The target was a bacterial DUF302 domain-containing protein, possibly one domain of a longer chain. Its binding site was a mostly helical surface, with nonpolar side chains bordered by lysines and acidic residues.

Target sequence: MMIKKKSRFDVGATLDRLETILKEKGIKPIARVDHAEAAKSVGMELRPTQVLFFGNPKLGTPLMQRDQMAGLDLPMRVLAWEAEDGSTWLGYHSPQSIVDGLNLQDVTDISNMMTTALDALTENAIKE

The starting design was a 78-residue helical minibinder: ESFLEKLLEEAKGNDDAVKAAFQMMFALFLQGDPDDNKKIRKEIVKVLKKYVKEAKKSGDENSSDIEMAILIIDFLED

This is the structural model for those sequences.
């Protein structure tokens, strides 16, 4: 399940703001991928589309301790893209999707913390 | 006297309410203005450490709410 939010900033600015907020909260940005630039490098067109990967091992490690296959879906990531109508959005998969997909046990509190973090951080990134 | 201490005191005895209070504390830190990060971080850690210490005295230190409190403390002190 993907949570989507409309941003008042463009794709680059949305993720620049998210990256700044992450650093201020002690959450390390890990990688940022520009899919539109990758498309351009092979002669193809894609409206602005970028993904930011970030995490904190305090939250991710307990999931992987339950099942290492959770590492396929970690660290957390947020996608930002420009829609056909020119509006900018960001989106992310609910952490509950990892828990449900692997039937992880005794991680509800951690899943809720990750959900809280994604919601709070992305709300700050799209507002003034 | 603090808002966070009052929030947790009202939740005591209800495991779901305690965890909701912890989630609210975590959200307050994450949503807060950077200028307030140091102050709110210290206040949350203080409140949670007191909660964990009290649980140790009463023999409840292995409950899931204590595990959550410790996780938040570790996150904020890192």
């Amino acid at each position: 399940m993907m949570i989507k939010k409309k941003s008042r900033f463009d794709v680059g600015a949305t993720l620049d703001r998210l990256e700044t907020i992450l650093k201020e909260k002690g959450i390390k940005p890990i990688a940022r991928v520009d899919h539109a630039e990758a498309a351009k490098s092979v002669g193809m067109e894609l409206r602005p589309t970028q993904v930011l990967f970030f995490g904190n091992p305090k939250l991710g490690t307990p999931l992987m301790q339950r099942d290492q296959m959770a590492g396929l879906d970690l660290p957390m990531r947020v996608l930002a893209w420009e829609a056909e109508d020119g509006s900018t959005w960001l989106g992310y998969h609910s952490p509950q999707s990892i828990v449900d997909g692997l039937n992880l046990q005794d991680v509800t509190d951690i899943s809720n913390m990750m959900t809280t973090a994604l919601d709070a951080l992305t709300e700050n990134a799209i507002k003034e | 006297e603090s808002f966070l201490e009052k929030l947790l005191e009202e939740a005591k005895g209800n495991d779901d309410a305690v965890k909701a209070a912890f989630q609210m504390m975590f959200a307050l830190f994450l949503q807060g203005d950077p200028d307030d990060n140091k102050k709110i971080r210290k206040e949350i850690v203080k409140v949670l450490k007191k909660y964990v210490k009290e649980a140790k005295k009463s023999g409840d230190e292995n409950s899931s709410d204590i595990e959550m409190a410790i996780l938040i403390i570790d996150f904020l002190e890192d």

The site comprised target residues E24, K25 and I27, the nearby N56, K58 and L59, and a helix face running from D109 to N124. The binder met it mainly through helix 2 (including K19, Q23, F26 and L30) and helix 4 (M68, L71, I72, D74 and F75), with the start of helix 3 beside target E24 and K25.

All structures and outcomes here were computed, with predicted complexes judged at the interface, and none was measured. Each candidate carried one or more binder substitutions and was compared with the template, meaning the best design up to that point.

The binder bearing A27→R was predicted to stick to the target better than the starting design. On helix 2, the alanine had only grazed target T116. The arginine lay against that threonine and formed a salt bridge with target D119, so the gain probably came from a long, positive side chain reaching an unpaired acid. On helix 4, binder F75 picked up target L59, while binder L71 lost target K58 and L59. This candidate became the template.

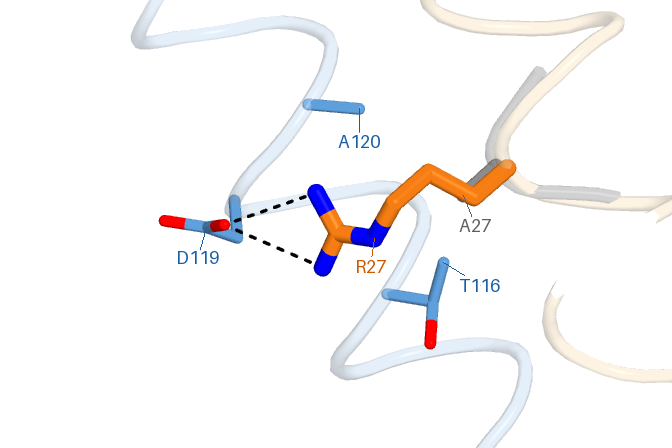
A27→R beside target T116, D119 and A120, with the old side chain in gray, the new one in orange and target residues in blue. Dashes in these pictures mark polar contacts in a single prediction; some don't hold up in repeat predictions, and the text doesn't count them.

As far as predicted binding went, N37→M was detrimental. The asparagine, on helix 3, had hydrogen-bonded to target K25 and to the backbone of target E24. Methionine rested against both residues but made neither bond, and binder P34 lost its contact with target E24. In this template, nonpolar contact apparently did not make up for the polar bonds, and the substitution was dropped.

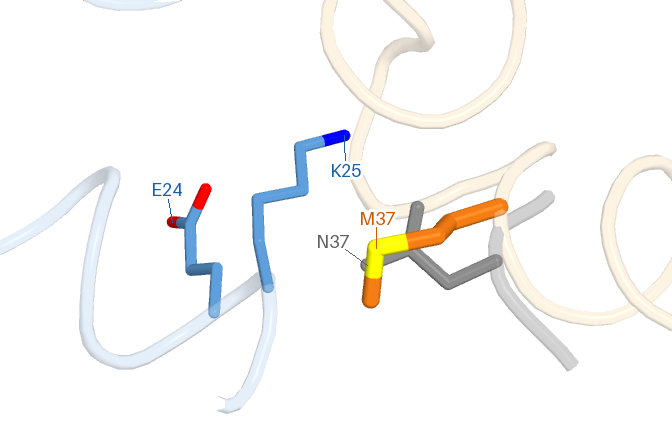
N37→M with target E24 and K25.

Taken as a set, F26→N + R27→Y + D78→K was expected to bind far less tightly than the template. No reliable bound arrangement emerged, so the new contacts were unknown. Binder F26 had covered target M113 and T116, binder R27 had supplied the salt bridge, and the terminal D78 had only brushed target K58. Losing both a nonpolar ring and a charge pair on helix 2 was a plausible cause, though the effects could not be separated. The template was kept.

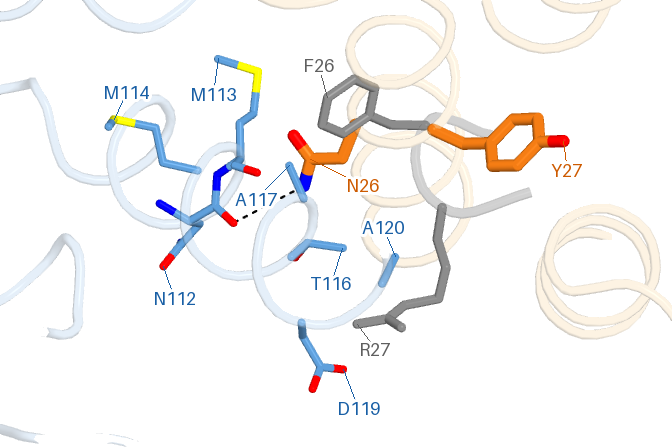
F26→N and R27→Y against the target stretch from N112 to A120.

The modelled interface for R27→A + L71→Y + I72→M was far worse than the template's. On helix 4, the tyrosine kept target I110, gave up M113, reached K58, L59 and P62, and hydrogen-bonded to the backbone of K58 and L59. The methionine touched target M113 as the isoleucine had. Returning to alanine at 27 removed the salt bridge to target D119, which probably contributed to the loss. The tyrosine's added contacts did not rescue the combination, and it was discarded.

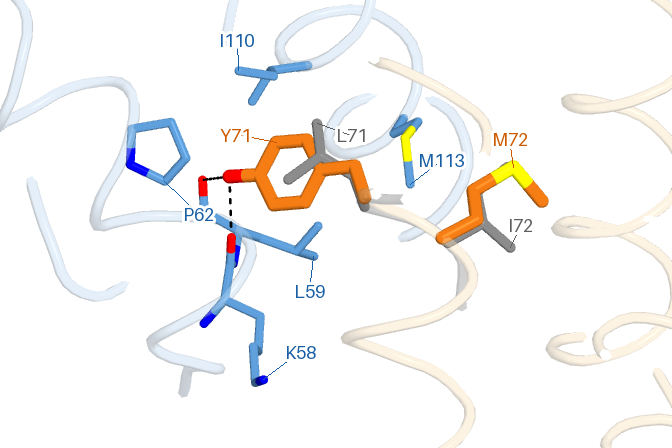
L71→Y and I72→M with target K58, L59, P62, I110 and M113.

F26→Y was flagged as probably making little difference to predicted affinity. The tyrosine kept the ring's contacts with target M113 and T116 and added A117, while the backbone of binder Q31 gained a hydrogen bond to target N124. Meanwhile, binder L71 lost target I110, and binder F75 lost target N56 and L59. Gains on helix 2 may have been offset on helix 4, and phenylalanine stayed.

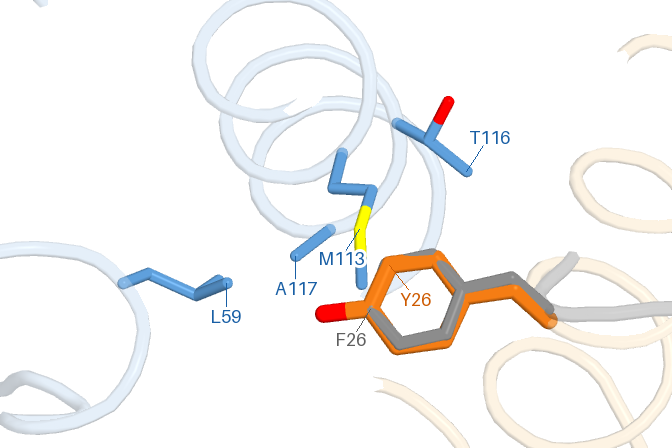
F26→Y with target L59, M113, T116 and A117.

The predicted interaction with the target suffered greatly with L30→E, and the variant could not be placed with confidence. The leucine, on helix 2, had sat against target A117 in a largely nonpolar patch. A carboxylate there would probably have had to shed water without adequate compensation. This single substitution marked position 30 as sensitive, and leucine was retained.

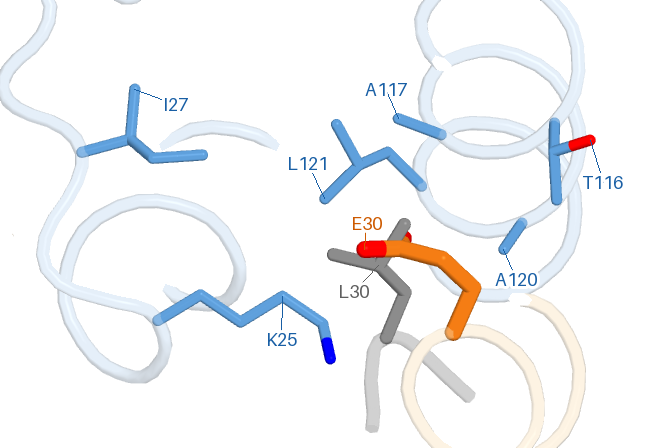
L30→E among target K25, I27, T116, A117, A120 and L121.

The binder bearing Q23→L + I72→V was predicted to hold the target better than the template did. At 23, on helix 2, leucine gave up the glutamine's hydrogen bond to target T116, kept contact with N112 and added M113. The smaller valine at 72 still touched target M113. Binder L30 also gained contacts with target K25 and A120 and a backbone hydrogen bond to N124. A better nonpolar fit around the target methionine was a reasonable explanation, although neither substitution was tested alone. Both were carried forward.

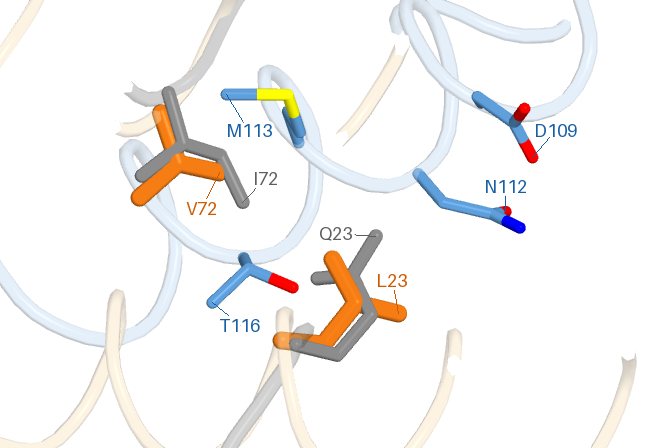
Q23→L and I72→V with target D109, N112, M113 and T116.

For computed binding, A17→L + E67→K was about neutral. Neither position 17 on helix 2 nor position 67 on helix 4 made lasting contact with the target, before or after. That probably explained why added bulk and a reversed charge mattered so little. The template did not change.

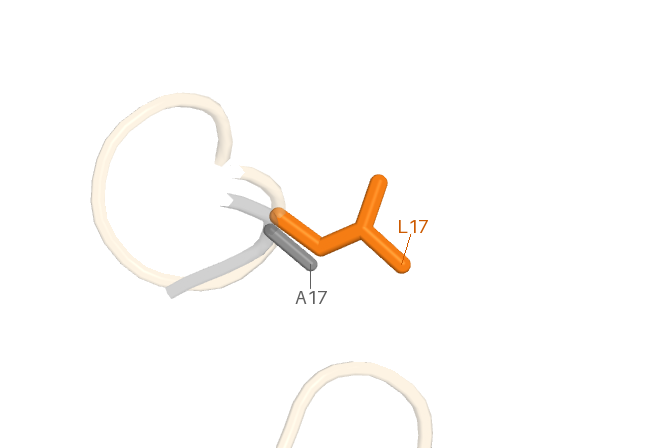
A17→L, with no target residue close enough to be drawn.

Taken together, F26→L + L30→F + L71→H was predicted to bind much more weakly than the template, and it gave no dependable complex. Binder F26 had lain across target M113, T116 and A117, binder L30 against target K25, A117 and A120, and binder L71 against target M113. Swapping the ring and the leucine on helix 2 may have spoiled the fit despite keeping both positions nonpolar, and histidine made position 71 more polar. No single substitution could be blamed, and none was kept.

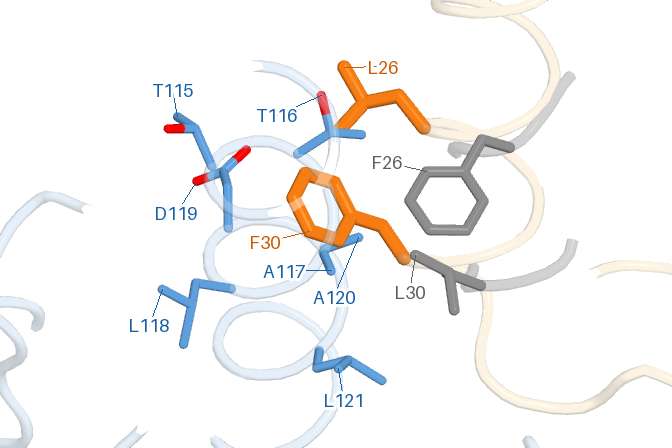
L30→F and F26→L, with the variant laid onto the earlier design's pose beside target T115 to L121.

The computed interface for R27→V + F29→Y + S64→T came out worse than that of the template. Valine still touched target T116 but could not pair with D119. On helix 2, the tyrosine kept the phenylalanine's interactions with target K25 and added a hydrogen bond to that residue's backbone. Position 64, on helix 4, only skimmed target D109 with either side chain. The missing salt bridge was the likeliest cause, in line with the earlier gain from arginine, and the candidate was set aside.

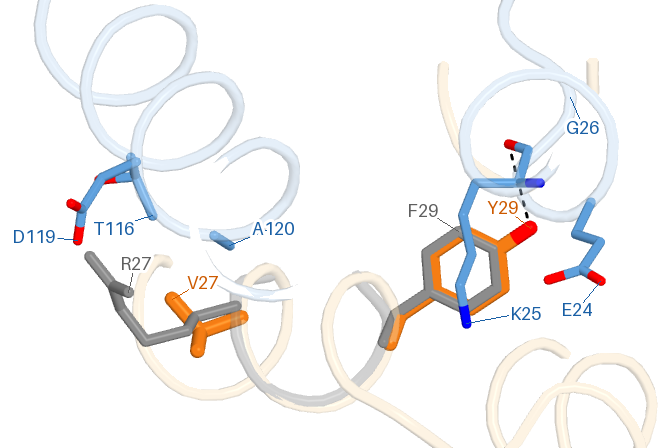
F29→Y and R27→V with target E24, K25, G26, T116, D119 and A120.

L4→F was flagged as likely to leave predicted affinity about where it was. This helix 1 position had no persistent target contact as either leucine or phenylalanine, so the ring seemed to offer the interface nothing. It was not adopted.

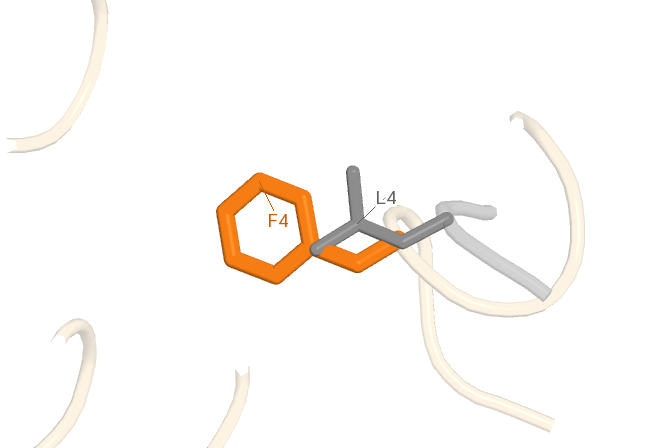
L4→F, with no target residue near enough to appear.

The modelled interaction suffered severely with F26→Y + F75→Y, and no trustworthy binding position was found. Binder F26 had covered target M113, T116 and A117, while F75, on helix 4, had nestled against target I27, N56 and L59. Because F26→Y had been tolerated in an earlier template, suspicion fell on position 75, where a hydroxyl may have been crowded or left without a partner. F75→Y was not tested alone, so the pairing itself could have been at fault. Both phenylalanines stayed.

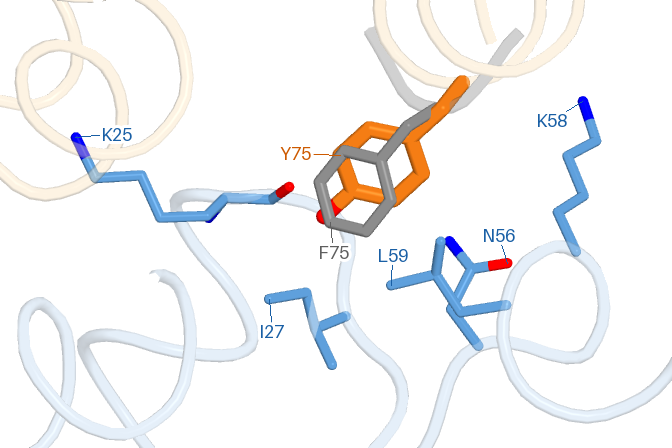
F75→Y, with the variant laid onto the earlier design's pose beside target K25, I27, N56, K58 and L59.

The binder bearing Q31→D was expected to stick about as well as the template. At the end of helix 2, the glutamine's contact with target A120 gave way to a hydrogen bond from aspartate to target N124, and binder R27 took up the A120 contact. The exchange appeared roughly even, and the template stood.

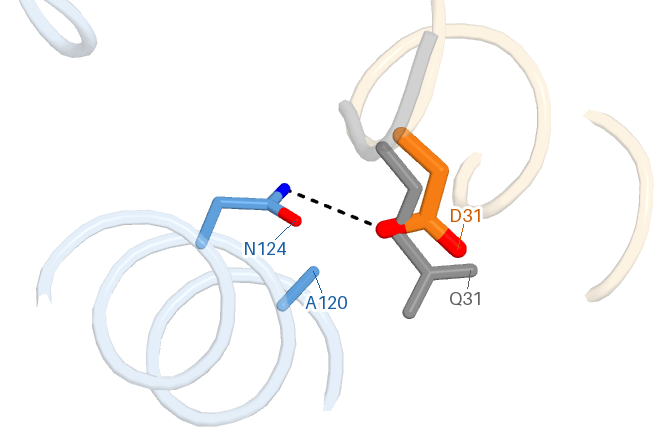
Q31→D with target A120 and N124.

As far as predicted binding was concerned, Q31→D + G32→S + E67→K was beneficial. The aspartate again bonded to target N124, and binder R27 again reached target A120. In the loop after helix 2, serine kept the glycine's backbone hydrogen bond to target K25 and added another through its side chain. Binder K67 made no stable contact, while binder L30 lost target K25 and binder M68 lost target M113. Since the other two substitutions had appeared in neutral candidates, the serine was the most likely contributor, though it was never isolated. All three entered the template.

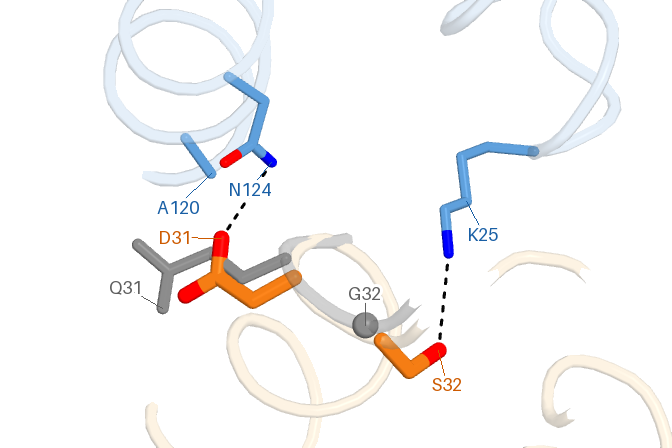
Q31→D and G32→S with target K25, A120 and N124.

As a group, F29→W + N37→M + V47→A was predicted to bind about as tightly as the template. Tryptophan met target K25 as phenylalanine had, methionine again traded the hydrogen bonds at 37 for nonpolar contact with target E24 and K25, and position 47 on helix 3 stayed clear of the target. Binder L30 gained target T116, and its backbone bonded to target K25 in place of N124. N37→M had hurt earlier, so its cost seemed to depend on context, perhaps because binder S32 now also bonded to the lysine. Nothing was carried forward.

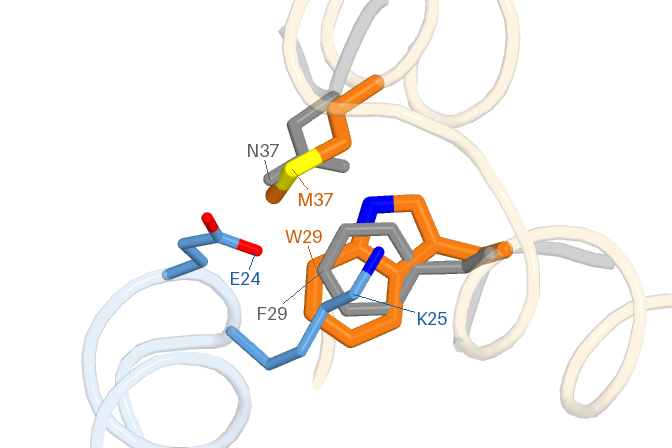
N37→M and F29→W with target E24 and K25.

The modelled interface for F29→W alone was roughly equal to the template's. The larger ring preserved both the contact and the backbone hydrogen bond with target K25. Binder L30 gained contacts with target T116 and L121 and a backbone bond to K25, but these brought no clear advantage. Position 29 appeared to have room for either ring, and phenylalanine remained.

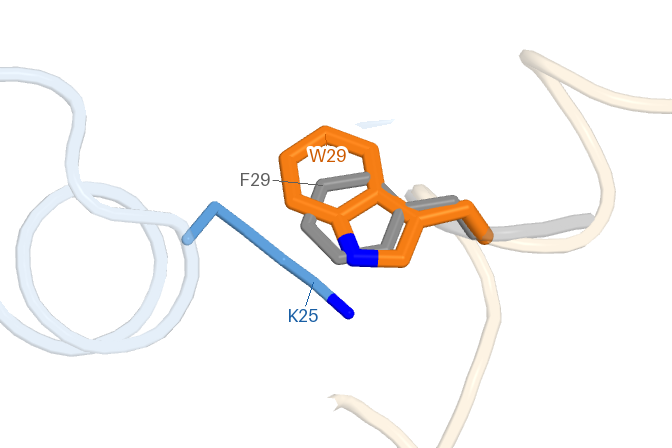
F29→W with target K25.

F29→W + N37→M + K38→E was flagged as having little probable effect on computed affinity. The tryptophan and methionine behaved as before beside target K25 and E24, and position 38 on helix 3 made no regular contact with either charge. Binder L30 made the same gains as with F29→W alone, while binder P34 lost target E24. The contacts did not fully explain why methionine was again tolerated, and the template was retained.

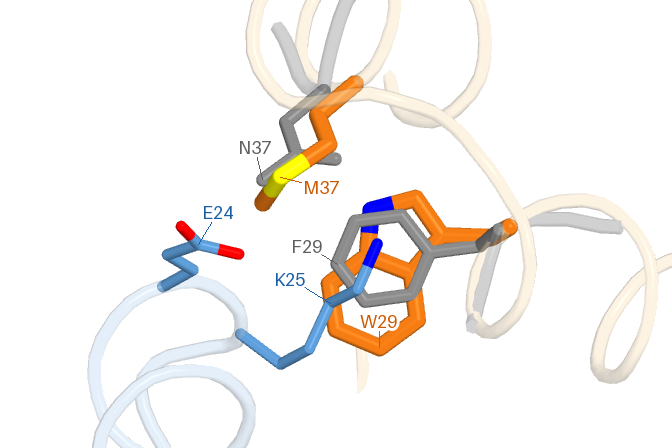
N37→M and F29→W beside target E24 and K25.

The best design overall carried Q23→L + A27→R + Q31→D + G32→S + E67→K + I72→V. It was predicted to bind far better than the starting design, with a confidently modelled interface.

Final sequence: ESFLEKLLEEAKGNDDAVKAAFLMMFRLFLDSDPDDNKKIRKEIVKVLKKYVKEAKKSGDENSSDIKMAILVIDFLED

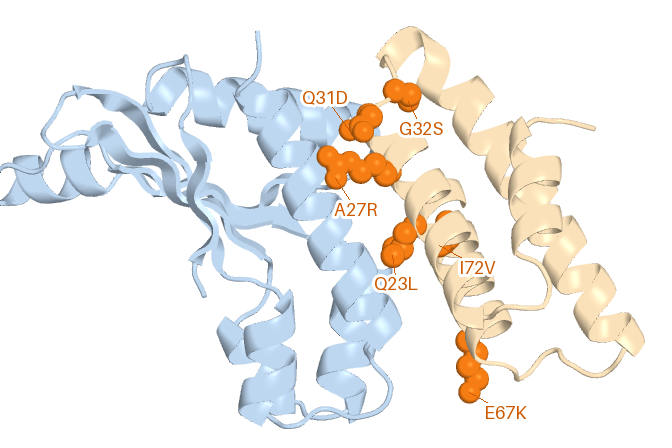
The whole final complex, with the target in pale blue, the binder in pale orange and side chains that differ from the start as orange spheres.

The predictions favored a nonpolar center with polar partners around it. Binder F26 and L30 covered the target helix from M113 to A120, binder L23, L71 and V72 gathered around target M113, and binder F75 met target I27, N56 and L59. At the rim, they favored a long, positive side chain at binder position 27 to pair with target D119, while the salt bridge from binder K19 to target D109 remained in place, untested. Target K25 was best served by an aromatic residue at binder position 29 and small hydrogen-bonding side chains at 32 and 37, although the asparagine at 37 was replaceable in some contexts. Aspartate at 31 bonded to target N124 but offered no clear benefit alone.

The predictions argued against an acid at binder position 30 and against giving up the arginine at 27. Combinations that removed the ring at 26, put tyrosine or histidine at 71, or added a hydroxyl to the ring at 75 also fared very poorly, though individual blame was uncertain. Substitutions away from the interface showed no benefit of their own, and extra contacts did not reliably improve predicted binding.